# Nanobody mutations against a Demequina nucleotidyltransferase family protein

The target is a nucleotidyltransferase family protein from unclassified Demequina.

Target sequence: MLDWDEVRARIVALGMGLDDVILMGSGPMLAHGLVDRIGDVDLVARGAAWRHAALCGSSEAGARGDQVVRLHGSVEVFSGWFGRPADEVFATASRVDGILVGSLEEVLAFKLVLGRPKDLPHIAILREAIRRSGTSFS

Starting nanobody, numbered sequentially along the chain: EVQLVESGGRLVRTGGSLRLSCAASGSTNDLFAIGWFRQAPGKEREVVALIIPKIRWIWHADFVKGRFTISRDNAKNTVYLQMNSLKPEDTAVYYCAAMLASTFRWYWGQGTQVTVSS

Every structure and outcome described here comes from computational prediction, not from measurement.

## Trial 1: Phe104Leu

What happens when Phe104 in the binder's CDR3 becomes a smaller leucine?

Result: Predicted affinity is higher, and this variant becomes the current lead. Like phenylalanine, leucine rests against target Leu108, Arg127 and Ile130 and makes a backbone hydrogen bond to Arg127. The unchanged contacts do not explain the gain, though leucine may fit more comfortably.

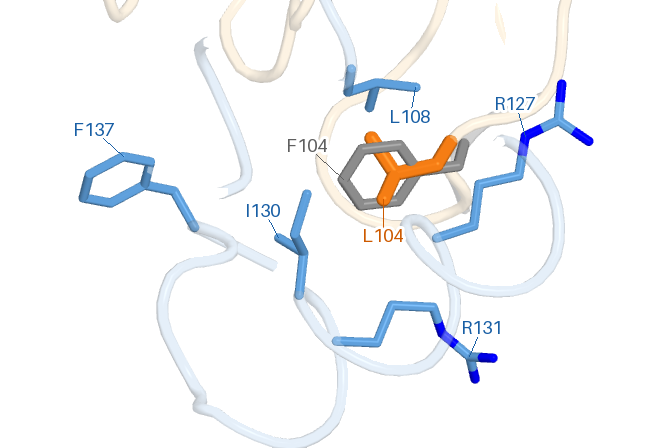
Phe104Leu, with the old side chain in gray, the new one in orange, and target residues including Leu108, Arg127 and Ile130 in blue. These views use one predicted model apiece and draw its polar contacts as dashes; the description keeps to bonds found in a majority of the models.

## Trial 2: Met99Leu

How does leucine compare with methionine at binder position 99, in CDR3?

Result: It ranks far worse than the current lead. Met99 lies against target Leu112, whereas the variant cannot be placed reliably on the target. Both side chains are hydrophobic, so methionine's reach and unbranched shape may be what matters.

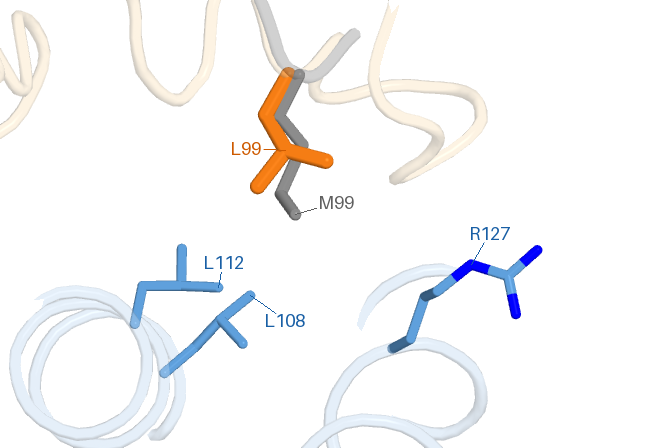
Met99Leu near target Leu108, Leu112 and Arg127.

## Trial 3: Thr103Glu

What does a negative charge do in place of the binder's CDR3 residue Thr103?

Result: Predicted binding is reduced, so threonine stays. Thr103 only grazes target Arg131. Glutamate could in principle pair with that arginine, but it forms no lasting contact with the target.

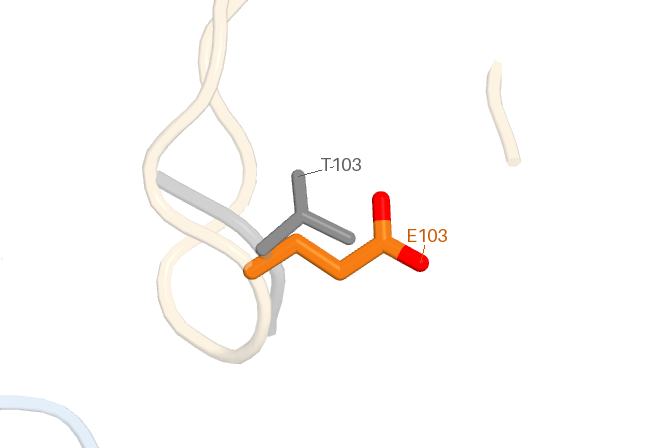
Thr103Glu, with no target residue near enough to be drawn.

## Trial 4: Phe32Leu

What is the effect of exchanging Phe32 in the binder's CDR1 for leucine?

Result: The variant is a far poorer predicted binder and is set aside. Phe32 covers a helical patch made of target Glu105, Leu108, Ala109 and Leu112. With leucine the binding mode becomes uncertain, perhaps because the smaller side chain cannot span that patch.

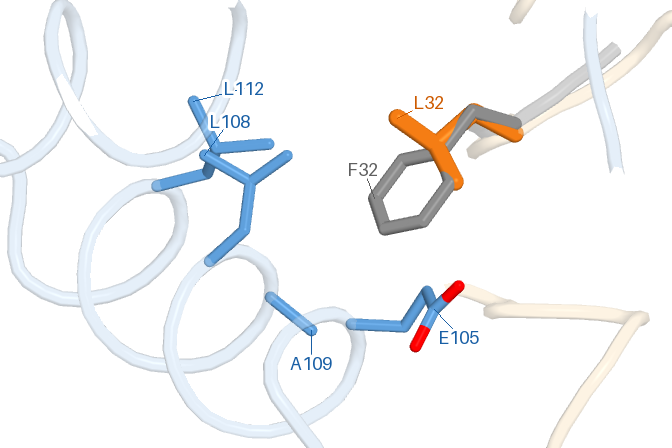
Phe32Leu beside target Glu105, Leu108, Ala109 and Leu112.

## Trial 5: Arg105Leu

How does the binder respond when its CDR3 residue Arg105 becomes an uncharged leucine?

Result: Predicted binding is improved, and Arg105Leu joins Phe104Leu in the current lead. Binder Arg105 only brushes target Arg127, while leucine settles against it. Binder Leu50 also gains contact with target Leu112. The mutation plausibly removes repulsion between positive charges and offers a nonpolar partner for the hydrocarbon part of Arg127.

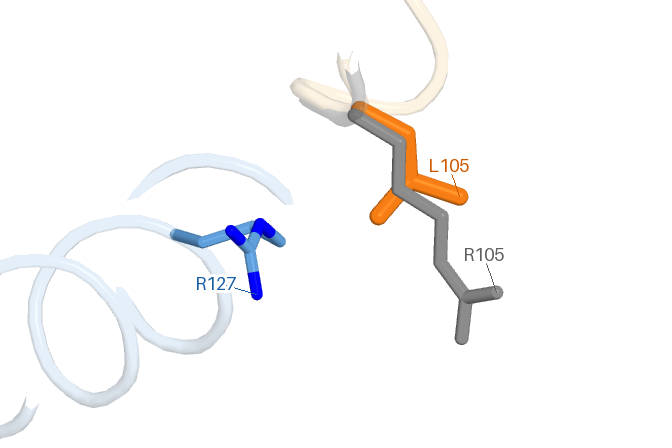
Arg105Leu next to target Arg127.

## Trial 6: Phe32Ile

How does isoleucine fare in place of the binder's Phe32?

Result: Predicted affinity is much lower, and phenylalanine is retained. The ring's contacts with target Glu105, Leu108, Ala109 and Leu112 give way to a poorly defined complex. Together with Phe32Leu, this suggests that the patch needs a broad, flat side chain as well as a hydrophobic one.

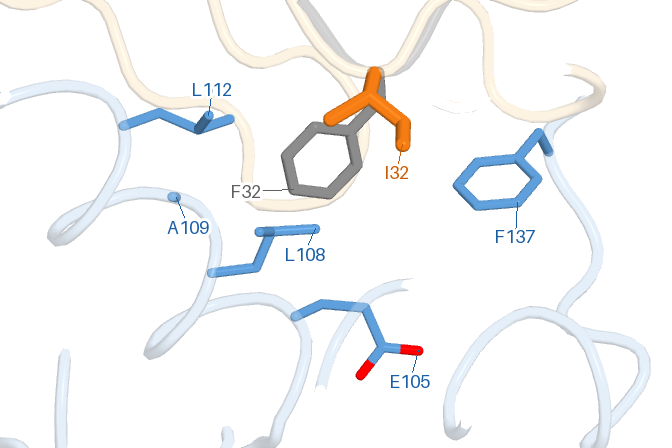
Phe32Ile with target Glu105, Leu108, Ala109, Leu112 and Phe137.

## Trial 7: Trp57Met

What follows when a flexible methionine replaces Trp57 in the binder's CDR2?

Result: The mutation is predicted to be strongly deleterious and is dropped. Tryptophan touches target Phe82, Arg84, Ala109, Phe110 and Val113, and methionine no longer reaches Ala109 or Phe110. Binder Val47, Leu50 and Leu105 lose their respective contacts with target Val113, Leu112 and Arg127, although binder Ile55 gains packing and a backbone hydrogen bond with target Arg84. The large indole probably bridges the target's loop and helix better than a slender chain can.

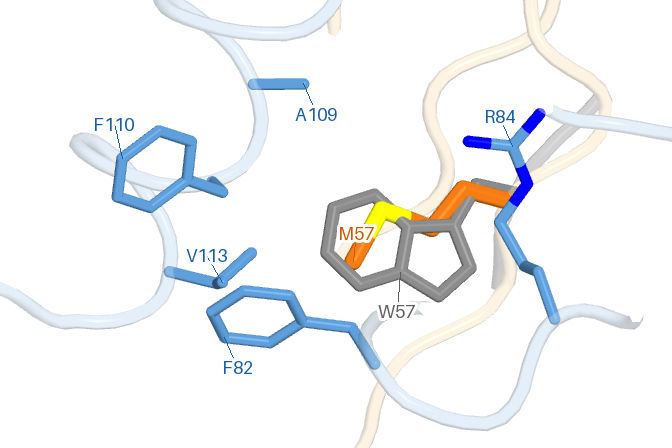
Trp57Met among target Phe82, Arg84, Ala109, Phe110 and Val113.

## Trial 8: Leu50Val

What comes of shortening the binder's CDR2 residue Leu50 to valine?

Result: The design ranks far worse, leaving the current lead in place. Leu50 reaches target Leu112, but the valine variant has no dependable placement. That contact appears only with Arg105Leu, so its loss alone is an unlikely explanation. Leucine may also support neighboring binder side chains.

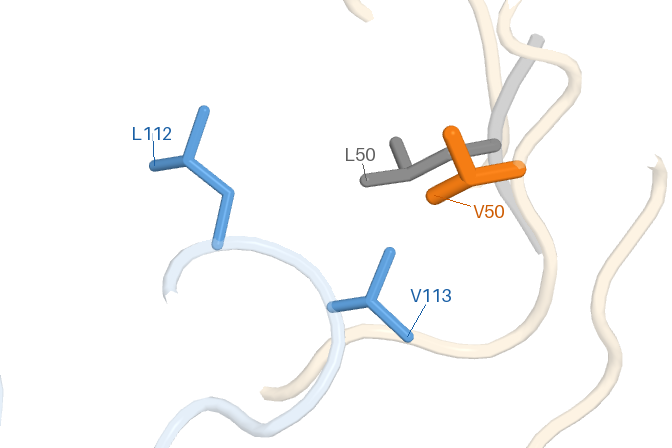
Leu50Val facing target Leu112 and Val113.

## Trial 9: Trp106Arg

What happens if arginine takes the place of Trp106 in the binder's CDR3?

Result: Predicted binding is greatly reduced, and tryptophan stays. Trp106 leans on target Leu112, and with arginine the arrangement of the two proteins is in doubt. A charged group is likely a poor substitute for an aromatic surface beside a leucine.

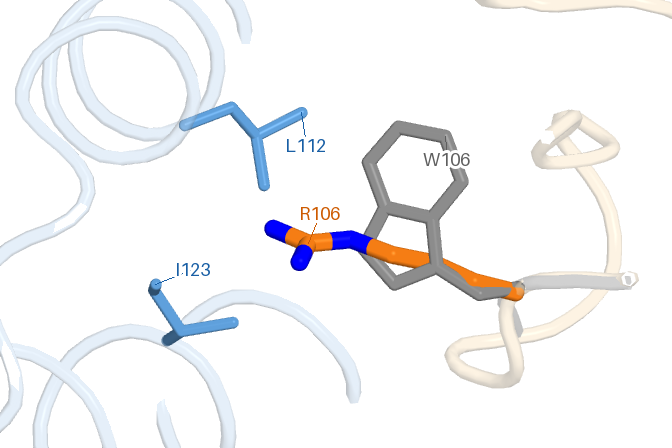
Trp106Arg laid onto the earlier design's pose, with target Leu112 and Ile123.

## Trial 10: Leu104Tyr

How does tyrosine compare with the leucine now at binder position 104?

Result: Tyrosine gives a poorer predicted binder, so leucine is kept. It preserves the contacts with target Leu108, Arg127 and Ile130 and the backbone hydrogen bond, but misses target Arg131, which leucine touches in the current lead. Binder Val47, Leu50 and Leu105 also lose their target contacts. Since phenylalanine also ranks below leucine, an aromatic ring may be too bulky here.

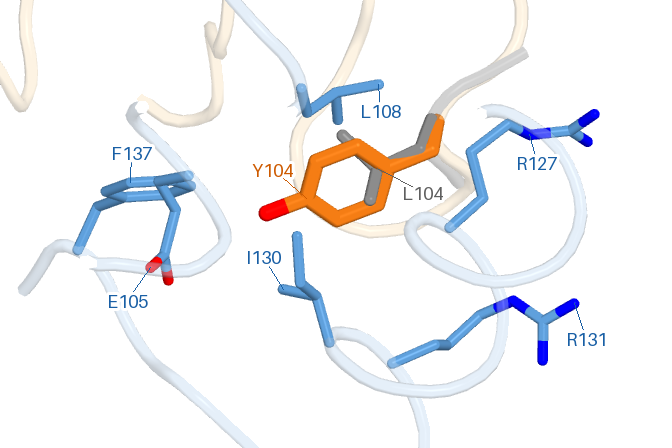
Leu104Tyr with target residues including Leu108, Arg127, Ile130 and Arg131.

## Trial 11: Ile55Lys

What does a positive charge do in place of Ile55 in the binder's CDR2?

Result: Predicted affinity is far lower, and the mutation is discarded. Ile55 sits against target Glu106. Lysine might seem a natural partner for that glutamate, yet no well-defined complex emerges. Repulsion from nearby target Arg84, or the cost of partly burying a charge, could be responsible.

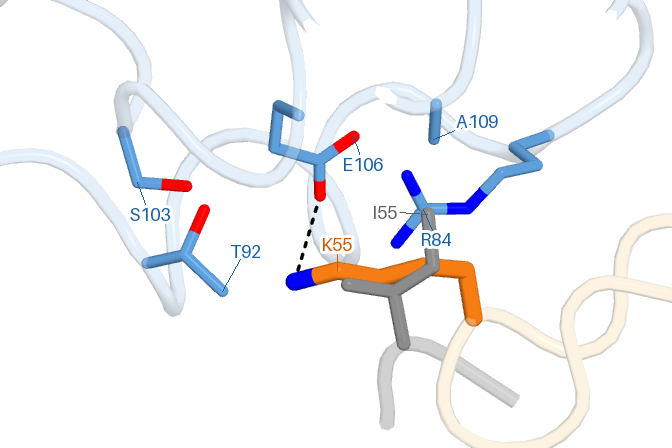
Ile55Lys with target residues including Arg84, Glu106 and Ala109.

## Trial 12: Ile55Phe

What is the effect of an aromatic ring at the same binder position?

Result: Predicted binding is essentially unchanged, and the current lead keeps isoleucine. Phenylalanine extends the contact from target Glu106 to Arg84, Glu105 and Ala109, while binder Val47 parts from target Val113. Touching more of the target does not necessarily raise a design's rank.

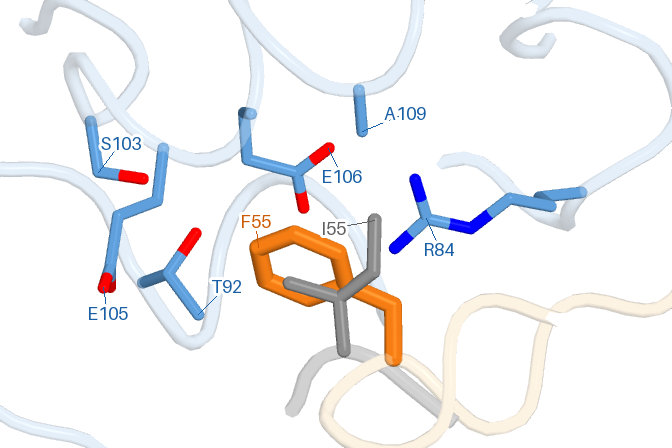
Ile55Phe with target residues including Arg84, Glu105, Glu106 and Ala109.

## Trial 13: Ile52Arg

How does the binder fare with arginine instead of its CDR2 residue Ile52?

Result: It ranks far worse, so arginine is not adopted. Ile52 meets target Ala109, whereas the variant finds no convincing position on the target. Alanine's methyl group offers nothing to stabilize a charge, which may account for the drop.

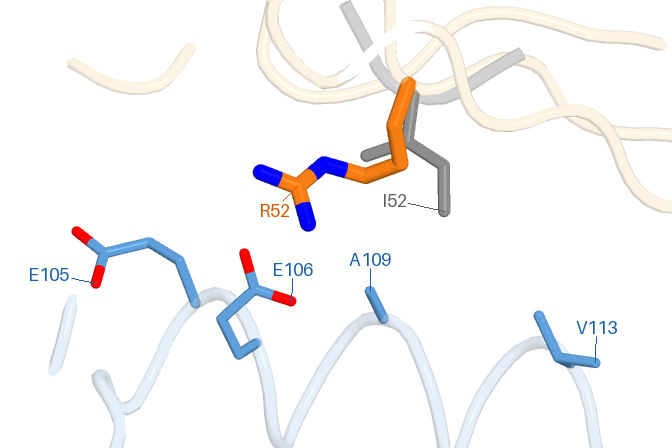
Ile52Arg near target Glu105, Glu106, Ala109 and Val113.

## Trial 14: Ile55Met

What changes when the binder's branched Ile55 becomes an unbranched methionine?

Result: The mutation is predicted to be about neutral and is not carried forward. Like phenylalanine, methionine keeps target Glu106 and adds Arg84, Glu105 and Ala109, while binder Val47 loses target Val113. This position appears to accept hydrophobic side chains of quite different shapes.

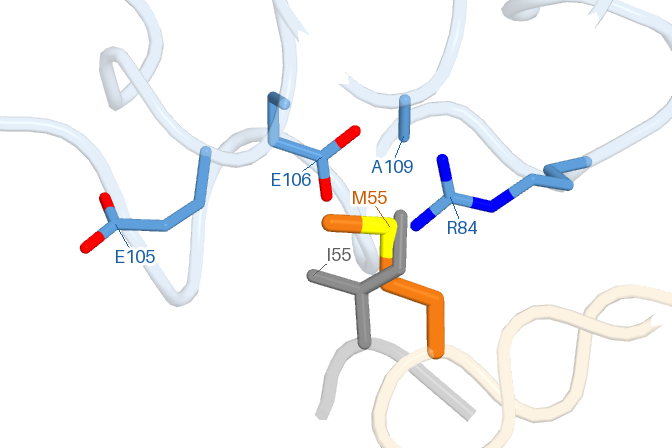
Ile55Met beside target Arg84, Glu105, Glu106 and Ala109.

## Trial 15: Trp106Leu

How does a smaller nonpolar residue, leucine, compare with the binder's Trp106?

Result: The variant is a much poorer predicted binder, and the current lead stands. Tryptophan contacts target Leu112, but with leucine the modelled complex is unreliable. Charge therefore seems not to be the whole explanation for Trp106Arg, and the indole's size or shape probably matters.

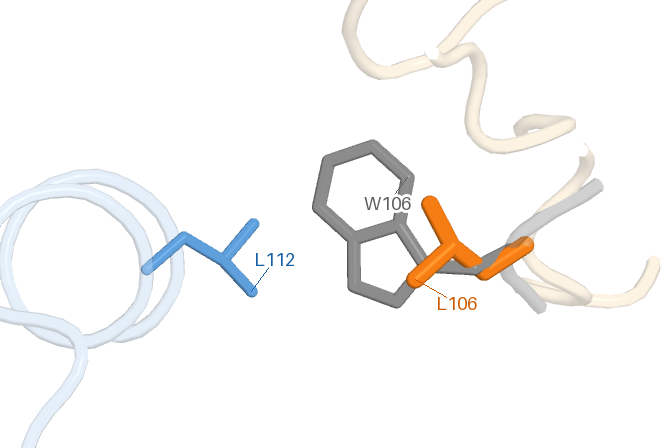
Trp106Leu next to target Leu112.

## Trial 16: Ile52Phe

What happens when the binder's Ile52 is enlarged to phenylalanine?

Result: The mutation is predicted to be beneficial and enters the current lead. The ring keeps the contact with target Ala109 and also reaches Val113, one helical turn away, although binder Leu50 loses touch with target Leu112. The small alanine probably leaves room for a larger partner, provided it is nonpolar.

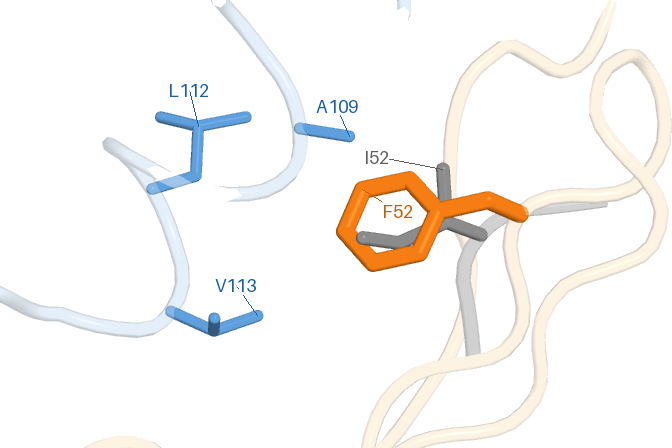
Ile52Phe facing target Ala109, Leu112 and Val113.

## Trial 17: Trp106Met

What does methionine do in place of the binder's Trp106?

Result: Predicted binding is sharply reduced, so tryptophan remains. In the current lead, Trp106 only skims target Leu112 and Arg127, and methionine holds no consistent contact. Such light contacts do not explain so large a loss. Tryptophan may instead help hold CDR3 in shape, which would fit all three replacements.

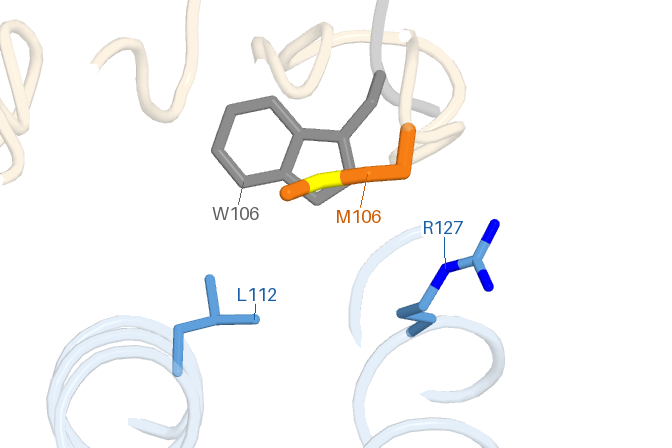
Trp106Met near target Leu112 and Arg127.

## Trial 18: Trp59Leu

What follows from replacing Trp59 in the binder's CDR2 with leucine?

Result: The variant ranks about the same, and the current lead is retained. Trp59 contacts target Val113, while leucine also reaches Phe82 and Phe110. Binder Leu50 gains target Val113, binder Arg56 makes a backbone hydrogen bond to target Arg84, and binder Trp57 trades target Val113 for Trp81. Meanwhile, binder Phe32 loses target Ala109 and binder Leu104 loses target Leu108. These gains and losses may roughly cancel.

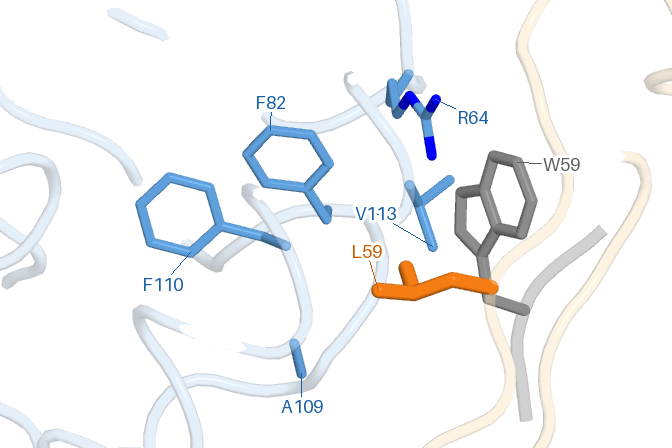
Trp59Leu with target residues including Phe82, Phe110 and Val113.

## Which design ranks best overall?

The best design carries Ile52Phe, Phe104Leu and Arg105Leu. It ranks far better than the starting nanobody, and its interface is predicted with confidence.

Final sequence: EVQLVESGGRLVRTGGSLRLSCAASGSTNDLFAIGWFRQAPGKEREVVALIFPKIRWIWHADFVKGRFTISRDNAKNTVYLQMNSLKPEDTAVYYCAAMLASTLLWYWGQGTQVTVSS

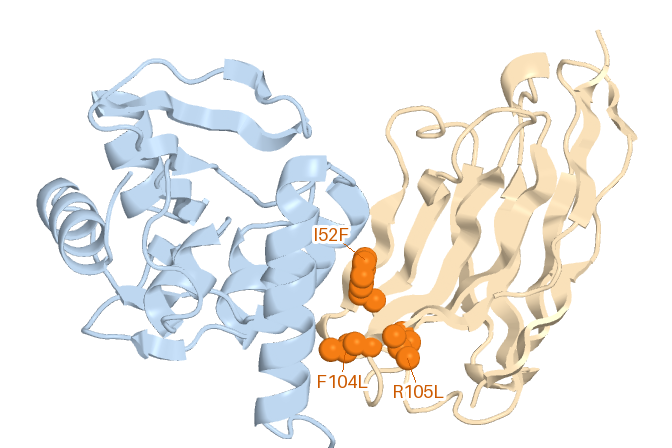
The whole final complex, with the target in pale blue, the binder in pale orange and the side chains that differ from the start as orange spheres.

## What does this target want from a binder?

The predictions favor hydrophobic cover over the target's helical face at Leu108, Ala109, Leu112 and Val113. On the binder, that means phenylalanines at 32 and 52, methionine at 99, and a tryptophan at 57 that also reaches the target's loop residues Phe82 and Arg84. Near target Arg127, they favor leucine over aromatic rings at binder position 104, and over arginine at 105.

They also favor keeping binder Leu50 and Trp106, which have little direct contact and may support the binding loops. There is more freedom at binder position 55, where isoleucine, phenylalanine and methionine rank alike, and at 59, where leucine matches tryptophan.

The binder changes predicted to be deleterious, and so best avoided, are positive charges at 52, 55 or 106, glutamate at 103, leucine at 99, and smaller hydrophobic side chains at 32, 50, 57 or 106.